Side-chain substitutions in a minibinder against a Chryseobacterium DUF4468 protein

The target, a DUF4468 domain-containing protein from Chryseobacterium: MQLRLFKVFLFLLSGIFYSQSKQQPMKDCICYTNADSTLSKPYYNPAHSLVIKSKKPKVFSLSGGRVSKIIKDNNLYTIIIQSNNLFYIYSNLAFIPKKIKMDKYIRKNKWLGNGSLLKNNYSIELQIYNKTNILSDIKKYVKCTEAPQSR

The starting design, a 75-residue minibinder: MSIKEEMRKEADEIEKKIENDDLDNFVVEVLKKLAELDGEEEFEALVKVYKKGDRKAVLQLGTGYYILVFGNEIQ

Folding the sequences together gives this model.
Amino acid sequence: MQLRLFKVFLFLLSGIFYSQSKQQPMKDCICYTNADSTLSKPYYNPAHSLVIKSKKPKVFSLSGGRVSKIIKDNNLYTIIIQSNNLFYIYSNLAFIPKKIKMDKYIRKNKWLGNGSLLKNNYSIELQIYNKTNILSDIKKYVKCTEAPQSR
Amino acid sequence: MSIKEEMRKEADEIEKKIENDDLDNFVVEVLKKLAELDGEEEFEALVKVYKKGDRKAVLQLGTGYYILVFGNEIQ
Repeated sequence: MQLRLFKVFLFLLSGIFYSQSKQQPMKDCICYTNADSTLSKPYYNPAHSLVIKSKKPKVFSLSGGRVSKIIKDNNLYTIIIQSNNLFYIYSNLAFIPKKIKMDKYIRKNKWLGNGSLLKNNYSIELQIYNKTNILSDIKKYVKCTEAPQSR
Repeated sequence: MSIKEEMRKEADEIEKKIENDDLDNFVVEVLKKLAELDGEEEFEALVKVYKKGDRKAVLQLGTGYYILVFGNEIQ
């Protein structure tokens, strides 16, 4: 009895330690969820996007994985990185290093590019999907200072 | 004309207007796959935002549908 409870306790404790391992995508970043949810469709909900802002421009990957897609529009870039069953979508990038190419494998904490400058802050948007759904509450994957809903 | 044929015809018309390999090419890729999979509701939603010119909505909705329809094929 006591040994079984101890094993369950150790198992729960190791799970807690793993869940606290977060990474900063931008140095000293603040973050908030996108408040505009007027466009809500299956597999897309803007309230599930995380806006990440920093005084520093560089954006570093939250995961290792393969660069699945690079999309350019209006001089802004979006990178999709597949890490096992998760897809990390980094959008609003103003610059991507030449070494970031489709189908290349990158390591965790790799420089992906720079956020776009808006009102004295560099920013990106982040979304995370599994193969079937956009994930809600993705703040648990990101180390940032949470801000009140802001403009 | 069937709904599937209408979707494919519309995707082909959008493709003919494209001049580069950017968001527009990405949208066509997703629309063609949605038509193949009989994804009428998703197809109509993406075309609607695309024709409105709402590039941010196109990007966000298009990436979601891209993962839905191609996520199991990427190895």

The site consisted mainly of β-strands, where the target's Ile71, Thr78, Ile80, Phe87, Ile89 and Tyr129 offered a largely nonpolar surface, accompanied by the charged Lys69, Lys72, Asp73 and Glu125. Target loops added Tyr43, Tyr44 and Lys131. The binder met this surface chiefly with its second and fourth helices, and each mutant was built from the running best and compared with it. All structures and effects were computed from models and their interface scores, not measured by experiment.

1. The substitutions F26R and T63L were predicted to impair binding severely. Binder Phe26 had rested against target Lys69 and Ile71, and binder Thr63 against target Ile80 and Ile89, but the mutant could not be placed reliably. Arginine may have brought an unwelcome charge beside the lysine, or leucine may have been too long for its space.

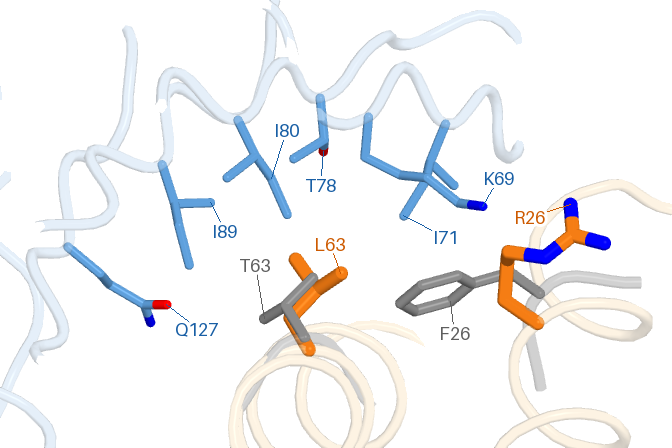
T63L and F26R near target Lys69, Ile71, Ile80 and Ile89, with old side chains gray, new ones orange and target residues blue. Here and below, any dashes link polar atoms that lie close in one sampled model; the text counts only contacts that most of the models share.

2. With R55M, L59R and Y66M, the modelled interaction became much weaker, and the binding mode was uncertain. Binder Arg55 had formed a salt bridge with target Asp73, and binder Leu59 had covered target Ile71 and Thr78. Binder Tyr66 had hydrogen-bonded to target Ser68 while lying against Lys69 and Ile80. Methionine could replace neither polar interaction, and arginine presumably suited the nonpolar patch poorly.

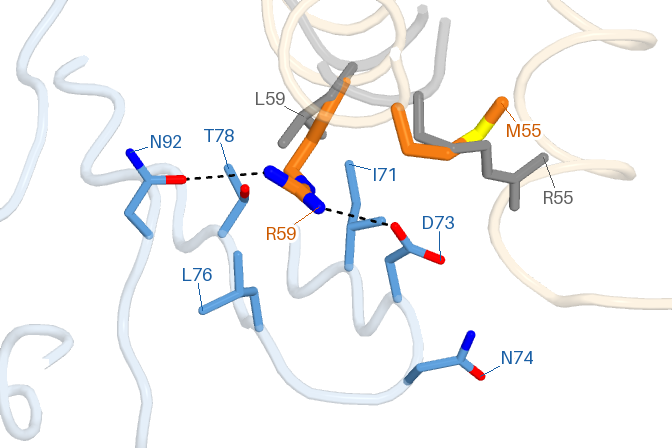
L59R and R55M beside target Ile71, Asp73 and Thr78.

3. Q60K and G64R left predicted binding essentially unchanged. Binder residue 60 exchanged its hydrogen bond and packing with target Tyr44 for a salt bridge to target Glu125, which binder Lys56 lost. Binder Arg64 lay along target Tyr44 and Tyr129, where glycine had only grazed the latter. Gains and losses apparently cancelled, and the starting design was retained.

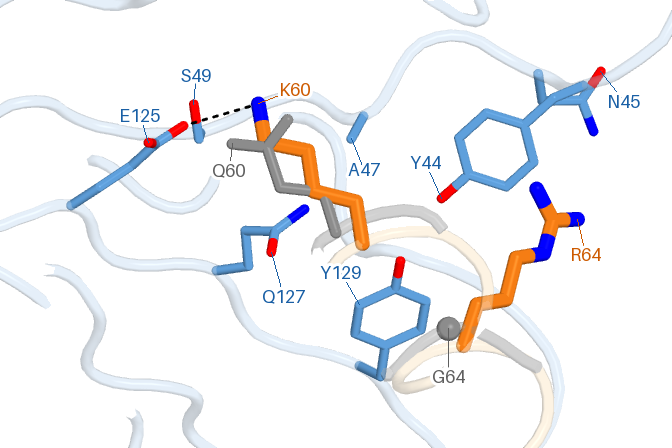
Q60K and G64R among target Tyr44, Glu125 and Tyr129.

4. The mutant carrying A57D and Y65K was strongly disfavored by the calculation. Binder Ala57 had lain at the fringe of target Leu39, and binder Tyr65 against target Tyr43. No dependable complex emerged, so the cost of placing charges beside these largely nonpolar partners could only be surmised.

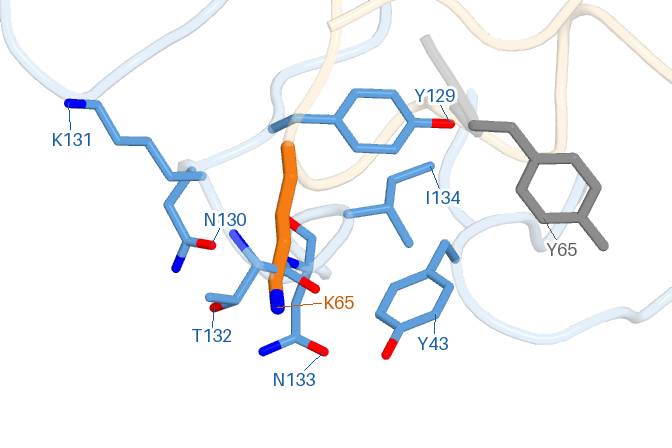
Y65K near target Tyr43, with the mutant superimposed on the earlier design's pose.

5. F26Q with L61F was inferior by the score. Binder Gln26 kept the contact with target Lys69 but gave up Ile71, while binder Phe61 reached target Leu39, which leucine had not steadily touched. Binder Leu23 also lost its backbone hydrogen bond to target Lys72, and binder Tyr66 its hold on target Ser68 and Ile80. The new peripheral contact seemed poor compensation for a looser grip on the strands.

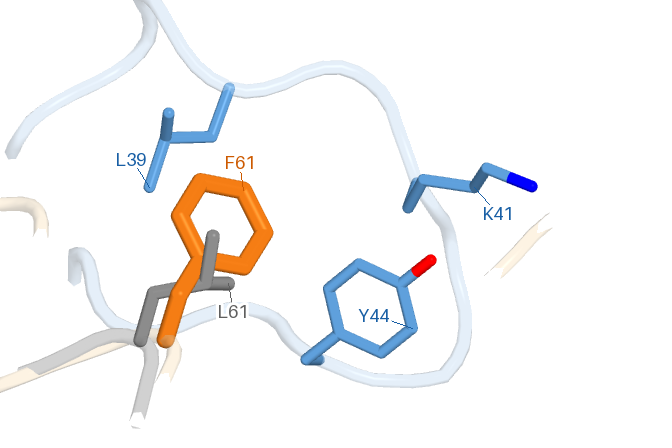
L61F beside target Leu39, Lys41 and Tyr44.

6. R55D and Y66H gave a mutant expected to be a far weaker binder. Its placement was unreliable, but aspartate would have set a like charge where binder Arg55 had paired with target Asp73. The shorter histidine may also have failed to span target Ser68, Lys69 and Ile80 as binder Tyr66 had.

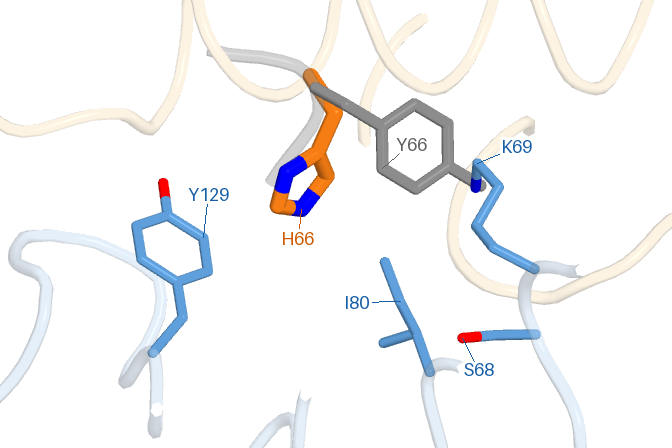
Y66H near target Ser68, Lys69 and Ile80.

7. Y65V and N72Q made no appreciable difference to the score and were not carried forward. Binder Val65 still met target Tyr43, and binder Gln72, like the asparagine, only brushed target Lys131. An aromatic ring therefore appeared dispensable at binder position 65.

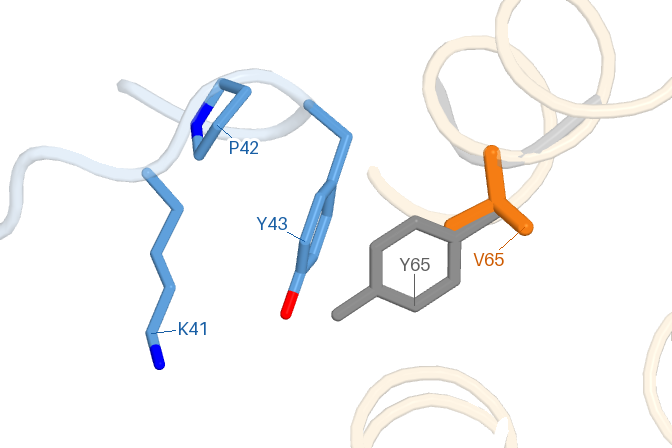
Y65V beside target Lys41, Pro42 and Tyr43.

8. For I67Q and N72W, the calculation predicted greatly impaired binding, with no trustworthy arrangement of the chains. Binder Ile67 had nestled among target Phe87, Ile89 and Tyr129, a hydrophobic setting likely to disfavor an amide. Bulky tryptophan at binder position 72, previously at the edge of target Lys131, could also have contributed.

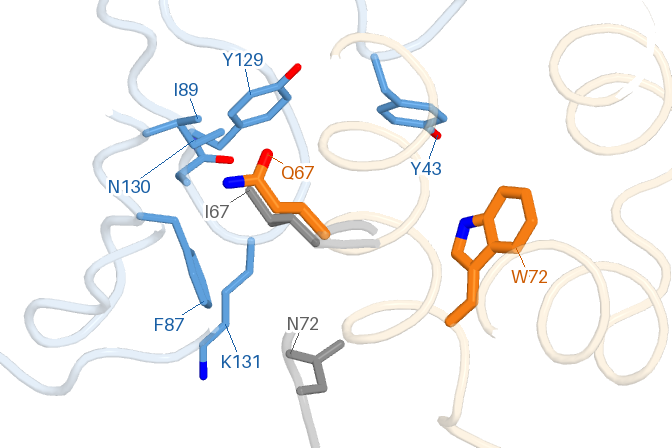
I67Q and N72W near target Phe87, Ile89, Tyr129 and Lys131, with the mutant superimposed on the earlier design's pose.

9. L23I and G64P weakened the modelled interaction considerably. Binder Ile23 still touched target Asp73 but lost Ile71 and the backbone hydrogen bond to Lys72. Binder Pro64 contacted target Tyr129, yet proline may have distorted the fourth helix, where Lys56 parted from target Glu125 and Leu59 from target Thr78.

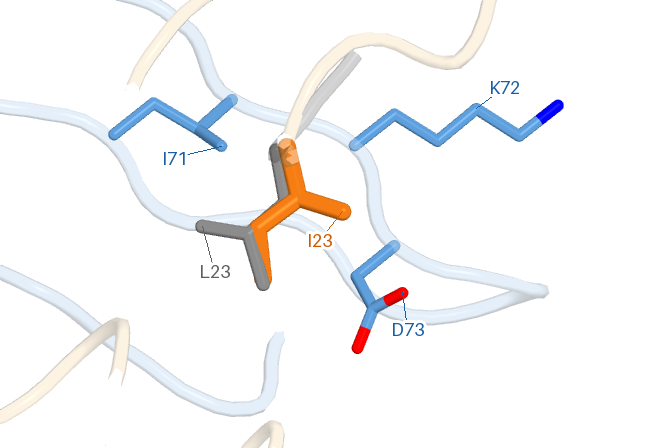
L23I beside target Ile71, Lys72 and Asp73.

10. The combination of L59F, Q60E and G71K was far inferior by the score, and its position on the target was unresolved. Phenylalanine may have crowded the space binder Leu59 filled at target Ile71 and Thr78. Glutamate added a charge beside target Tyr44, and lysine added both bulk and charge where binder Gly71 had skimmed target Gln82, Phe87 and Lys131.

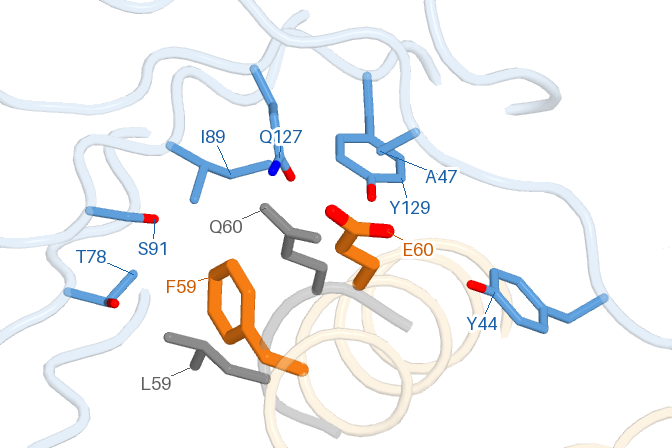
Q60E and L59F near target Tyr44, Thr78 and Ile89.

11. Q60R and G64K were predicted to improve binding, and this mutant became the running best. In place of glutamine's hydrogen bond to target Tyr44, binder Arg60 hydrogen-bonded to target Ser49 and paired with Glu125, while lying against Tyr44 and Gln127. Binder Lys64 leaned on target Tyr129, binder Ala57 reached target Tyr44, and the backbone of binder Gly71 bonded to target Gln82. Unlike in mutant 3, binder Lys56 kept its salt bridge, which may help explain the difference.

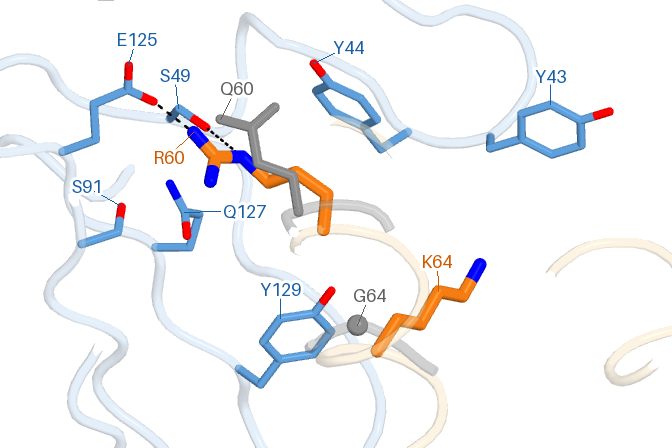
Q60R and G64K among target Tyr44, Ser49, Glu125, Gln127 and Tyr129.

12. With D22P, R60D and I74L, the modelled interaction grew stronger, and all three were carried forward. Binder Pro22 contacted target Lys72 as aspartate had, and binder Leu74 came lightly against target Arg66 and Gln82. Binder Asp60 hydrogen-bonded to and packed against target Tyr44 but abandoned arginine's other partners, and binder Leu23 lost its backbone hydrogen bond. The contacts did not explain the gain, although proline may have stabilized the start of the second helix.

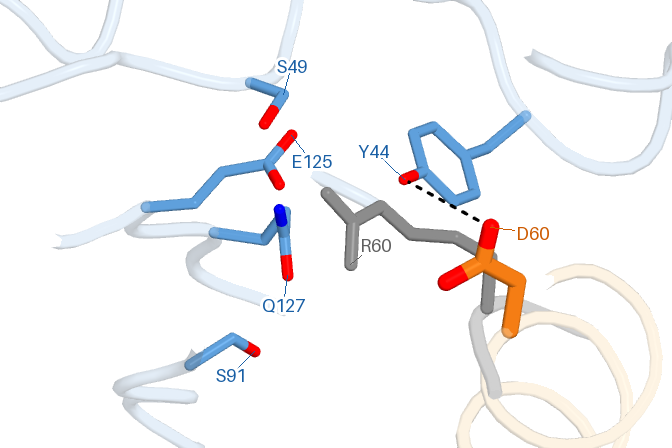
R60D near target Tyr44, Ser49, Glu125 and Gln127.

13. The mutant with P22A and K64L was expected to be a weaker binder. Binder Ala22 still met target Lys72, and binder Leu64 added target Tyr43 and Tyr44 to the existing contact with Tyr129. The binder shifted, regaining the Leu23 backbone bond but bringing its Asp24 near target Asp73. That repulsion, or the loss of proline's rigidity, may have outweighed the extra packing.

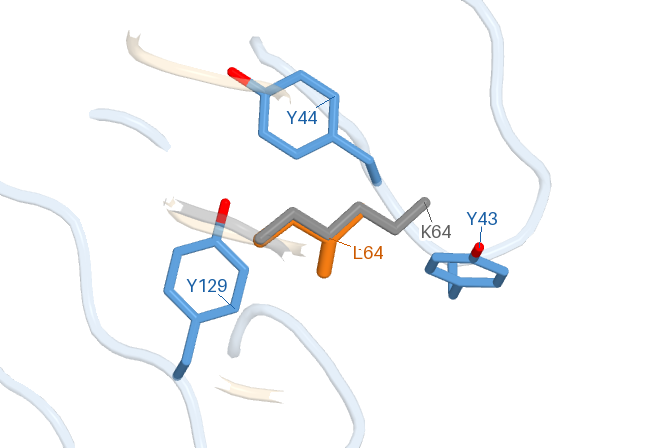
K64L beside target Tyr43, Tyr44 and Tyr129.

14. L23F, D60E and L68M were heavily disfavored by the calculation. Binder Phe23 touched target Asp73 but no longer Ile71, and binder Glu60 stayed against target Tyr44 without the hydrogen bond. Binder Met68 remained marginal, near target Lys131. As in mutant 9, the loss of Ile71 suggested that leucine's shape mattered at binder position 23.

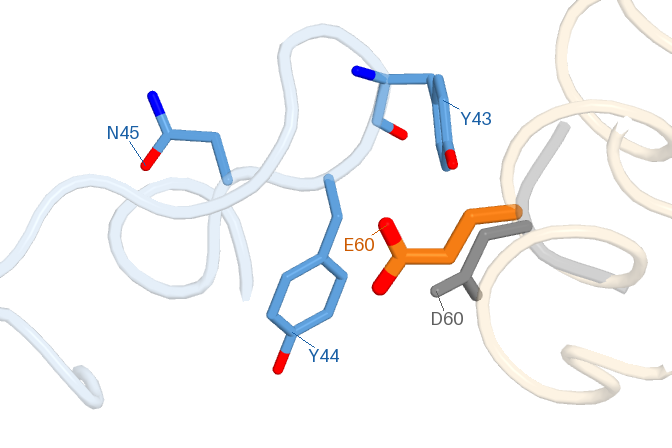
D60E near target Tyr43, Tyr44 and Asn45.

15. K64T with L74A produced a much weaker modelled interaction. Binder Thr64 added a hydrogen bond to its packing on target Tyr129, and binder Thr63 recovered a contact with target Ile80, whereas binder Ala74 lost leucine's faint contacts with target Arg66 and Gln82. These changes did not account for so large a decline.

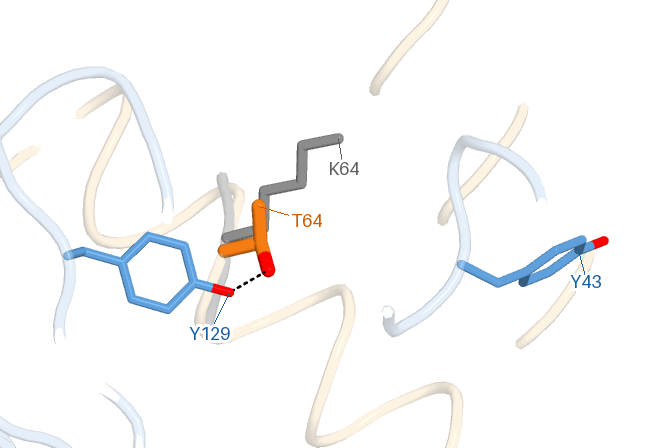
K64T beside target Tyr43 and Tyr129.

16. D21N and T63V proved superior by the score, giving a new running best. Binder Asp21 had sat close to the like-charged target Asp73, and asparagine turned this into a hydrogen bond. Binder Val63 engaged target Ile80 as well as Ile89, plausibly because it kept threonine's shape while replacing the hydroxyl with a methyl group. The backbone bond from binder Leu23 to target Lys72 returned, as did the contact of binder Leu59 with target Thr78. Neither substitution was tested alone.

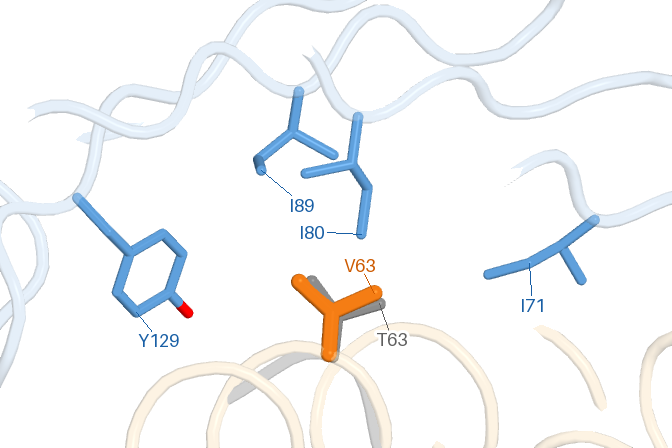
T63V among target Ile71, Ile80, Ile89 and Tyr129.

17. L23W and F26M were predicted to impair binding markedly. Binder Trp23 kept target Ile71 and the backbone bond to Lys72 but left Asp73, while binder Met26 retained phenylalanine's partners. Binder Asn21 and Pro22 lost their contacts with target Asp73 and Lys72, respectively, suggesting that the large indole displaced the start of the helix.

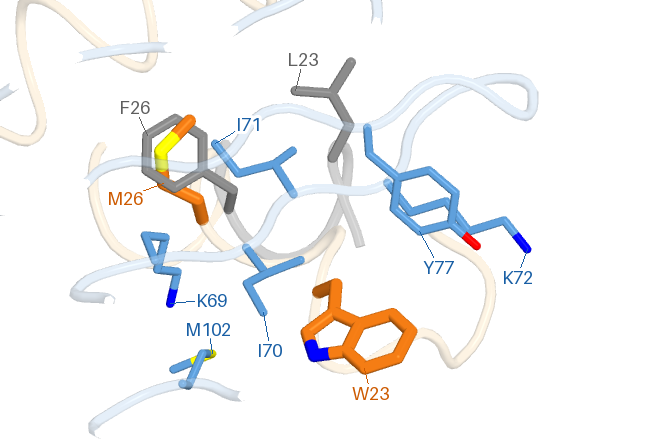
L23W and F26M near target Lys69, Ile71 and Lys72, with the previous binder superimposed on the new pose.

18. E29Q and K56R were neutral in the calculation, so the running best stood. Binder Gln29 replaced a salt bridge to target Lys69 with a hydrogen bond. Binder Arg56 kept target Glu125 and added a hydrogen bond to Ser91, while binder Asp54 lost its salt bridge to target Lys41. The exchanges seemed to balance.

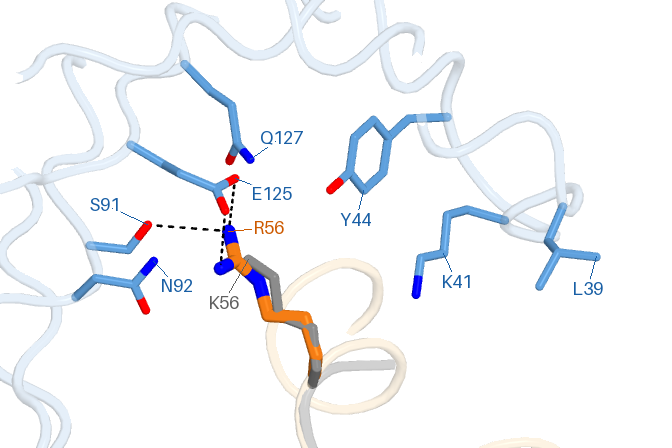
K56R near target Lys41, Ser91 and Glu125.

The best design overall was mutant 16, which carried D21N, D22P, Q60D, T63V, G64K and I74L relative to the start. It had a confidently modelled interface and was expected to be a far stronger binder than the starting design.

Its sequence: MSIKEEMRKEADEIEKKIENNPLDNFVVEVLKKLAELDGEEEFEALVKVYKKGDRKAVLDLGVKYYILVFGNELQ

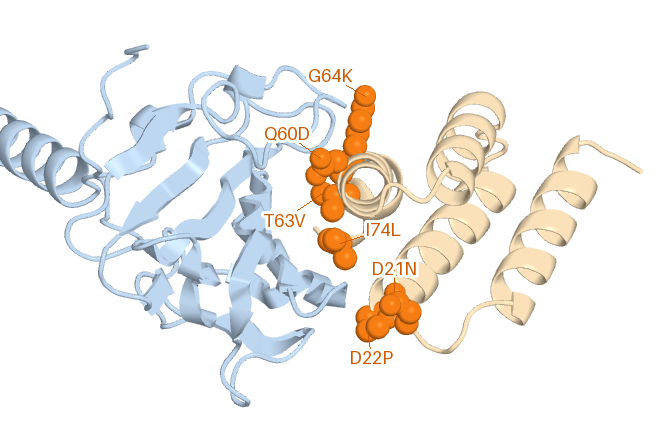
The final complex, with the target pale blue, the binder pale orange and side chains differing from the start as orange spheres.

Because substitutions were made in groups, the preferences of individual positions remained inferences. The predictions favored close nonpolar packing on the target's strands: binder Leu23 and Phe26 over target Ile71, binder Leu59 at target Ile71 and Thr78, a compact valine at binder position 63 against target Ile80 and Ile89, and binder Ile67 beside target Phe87 and Tyr129. Binder Tyr66 combined such packing with hydrogen bonding to target Ser68.

Around this core, the calculations favored complementary polar groups: a neutral amide at binder position 21 and arginine at 55 for target Asp73, a basic residue at 56 for target Glu125, and glutamate or glutamine at 29 for target Lys69. Proline at binder position 22, lysine at 64, leucine at 74 and either aspartate or arginine at 60 all accompanied predicted gains, while position 65 tolerated valine.

The disfavored designs suggested avoiding polar or charged replacements in the nonpolar core, larger side chains at binder positions 23, 59 and 63, acidic groups near target Asp73, glutamate at position 60 and proline within the fourth helix. The predictions favored a close fit to the strands over simply adding contacts.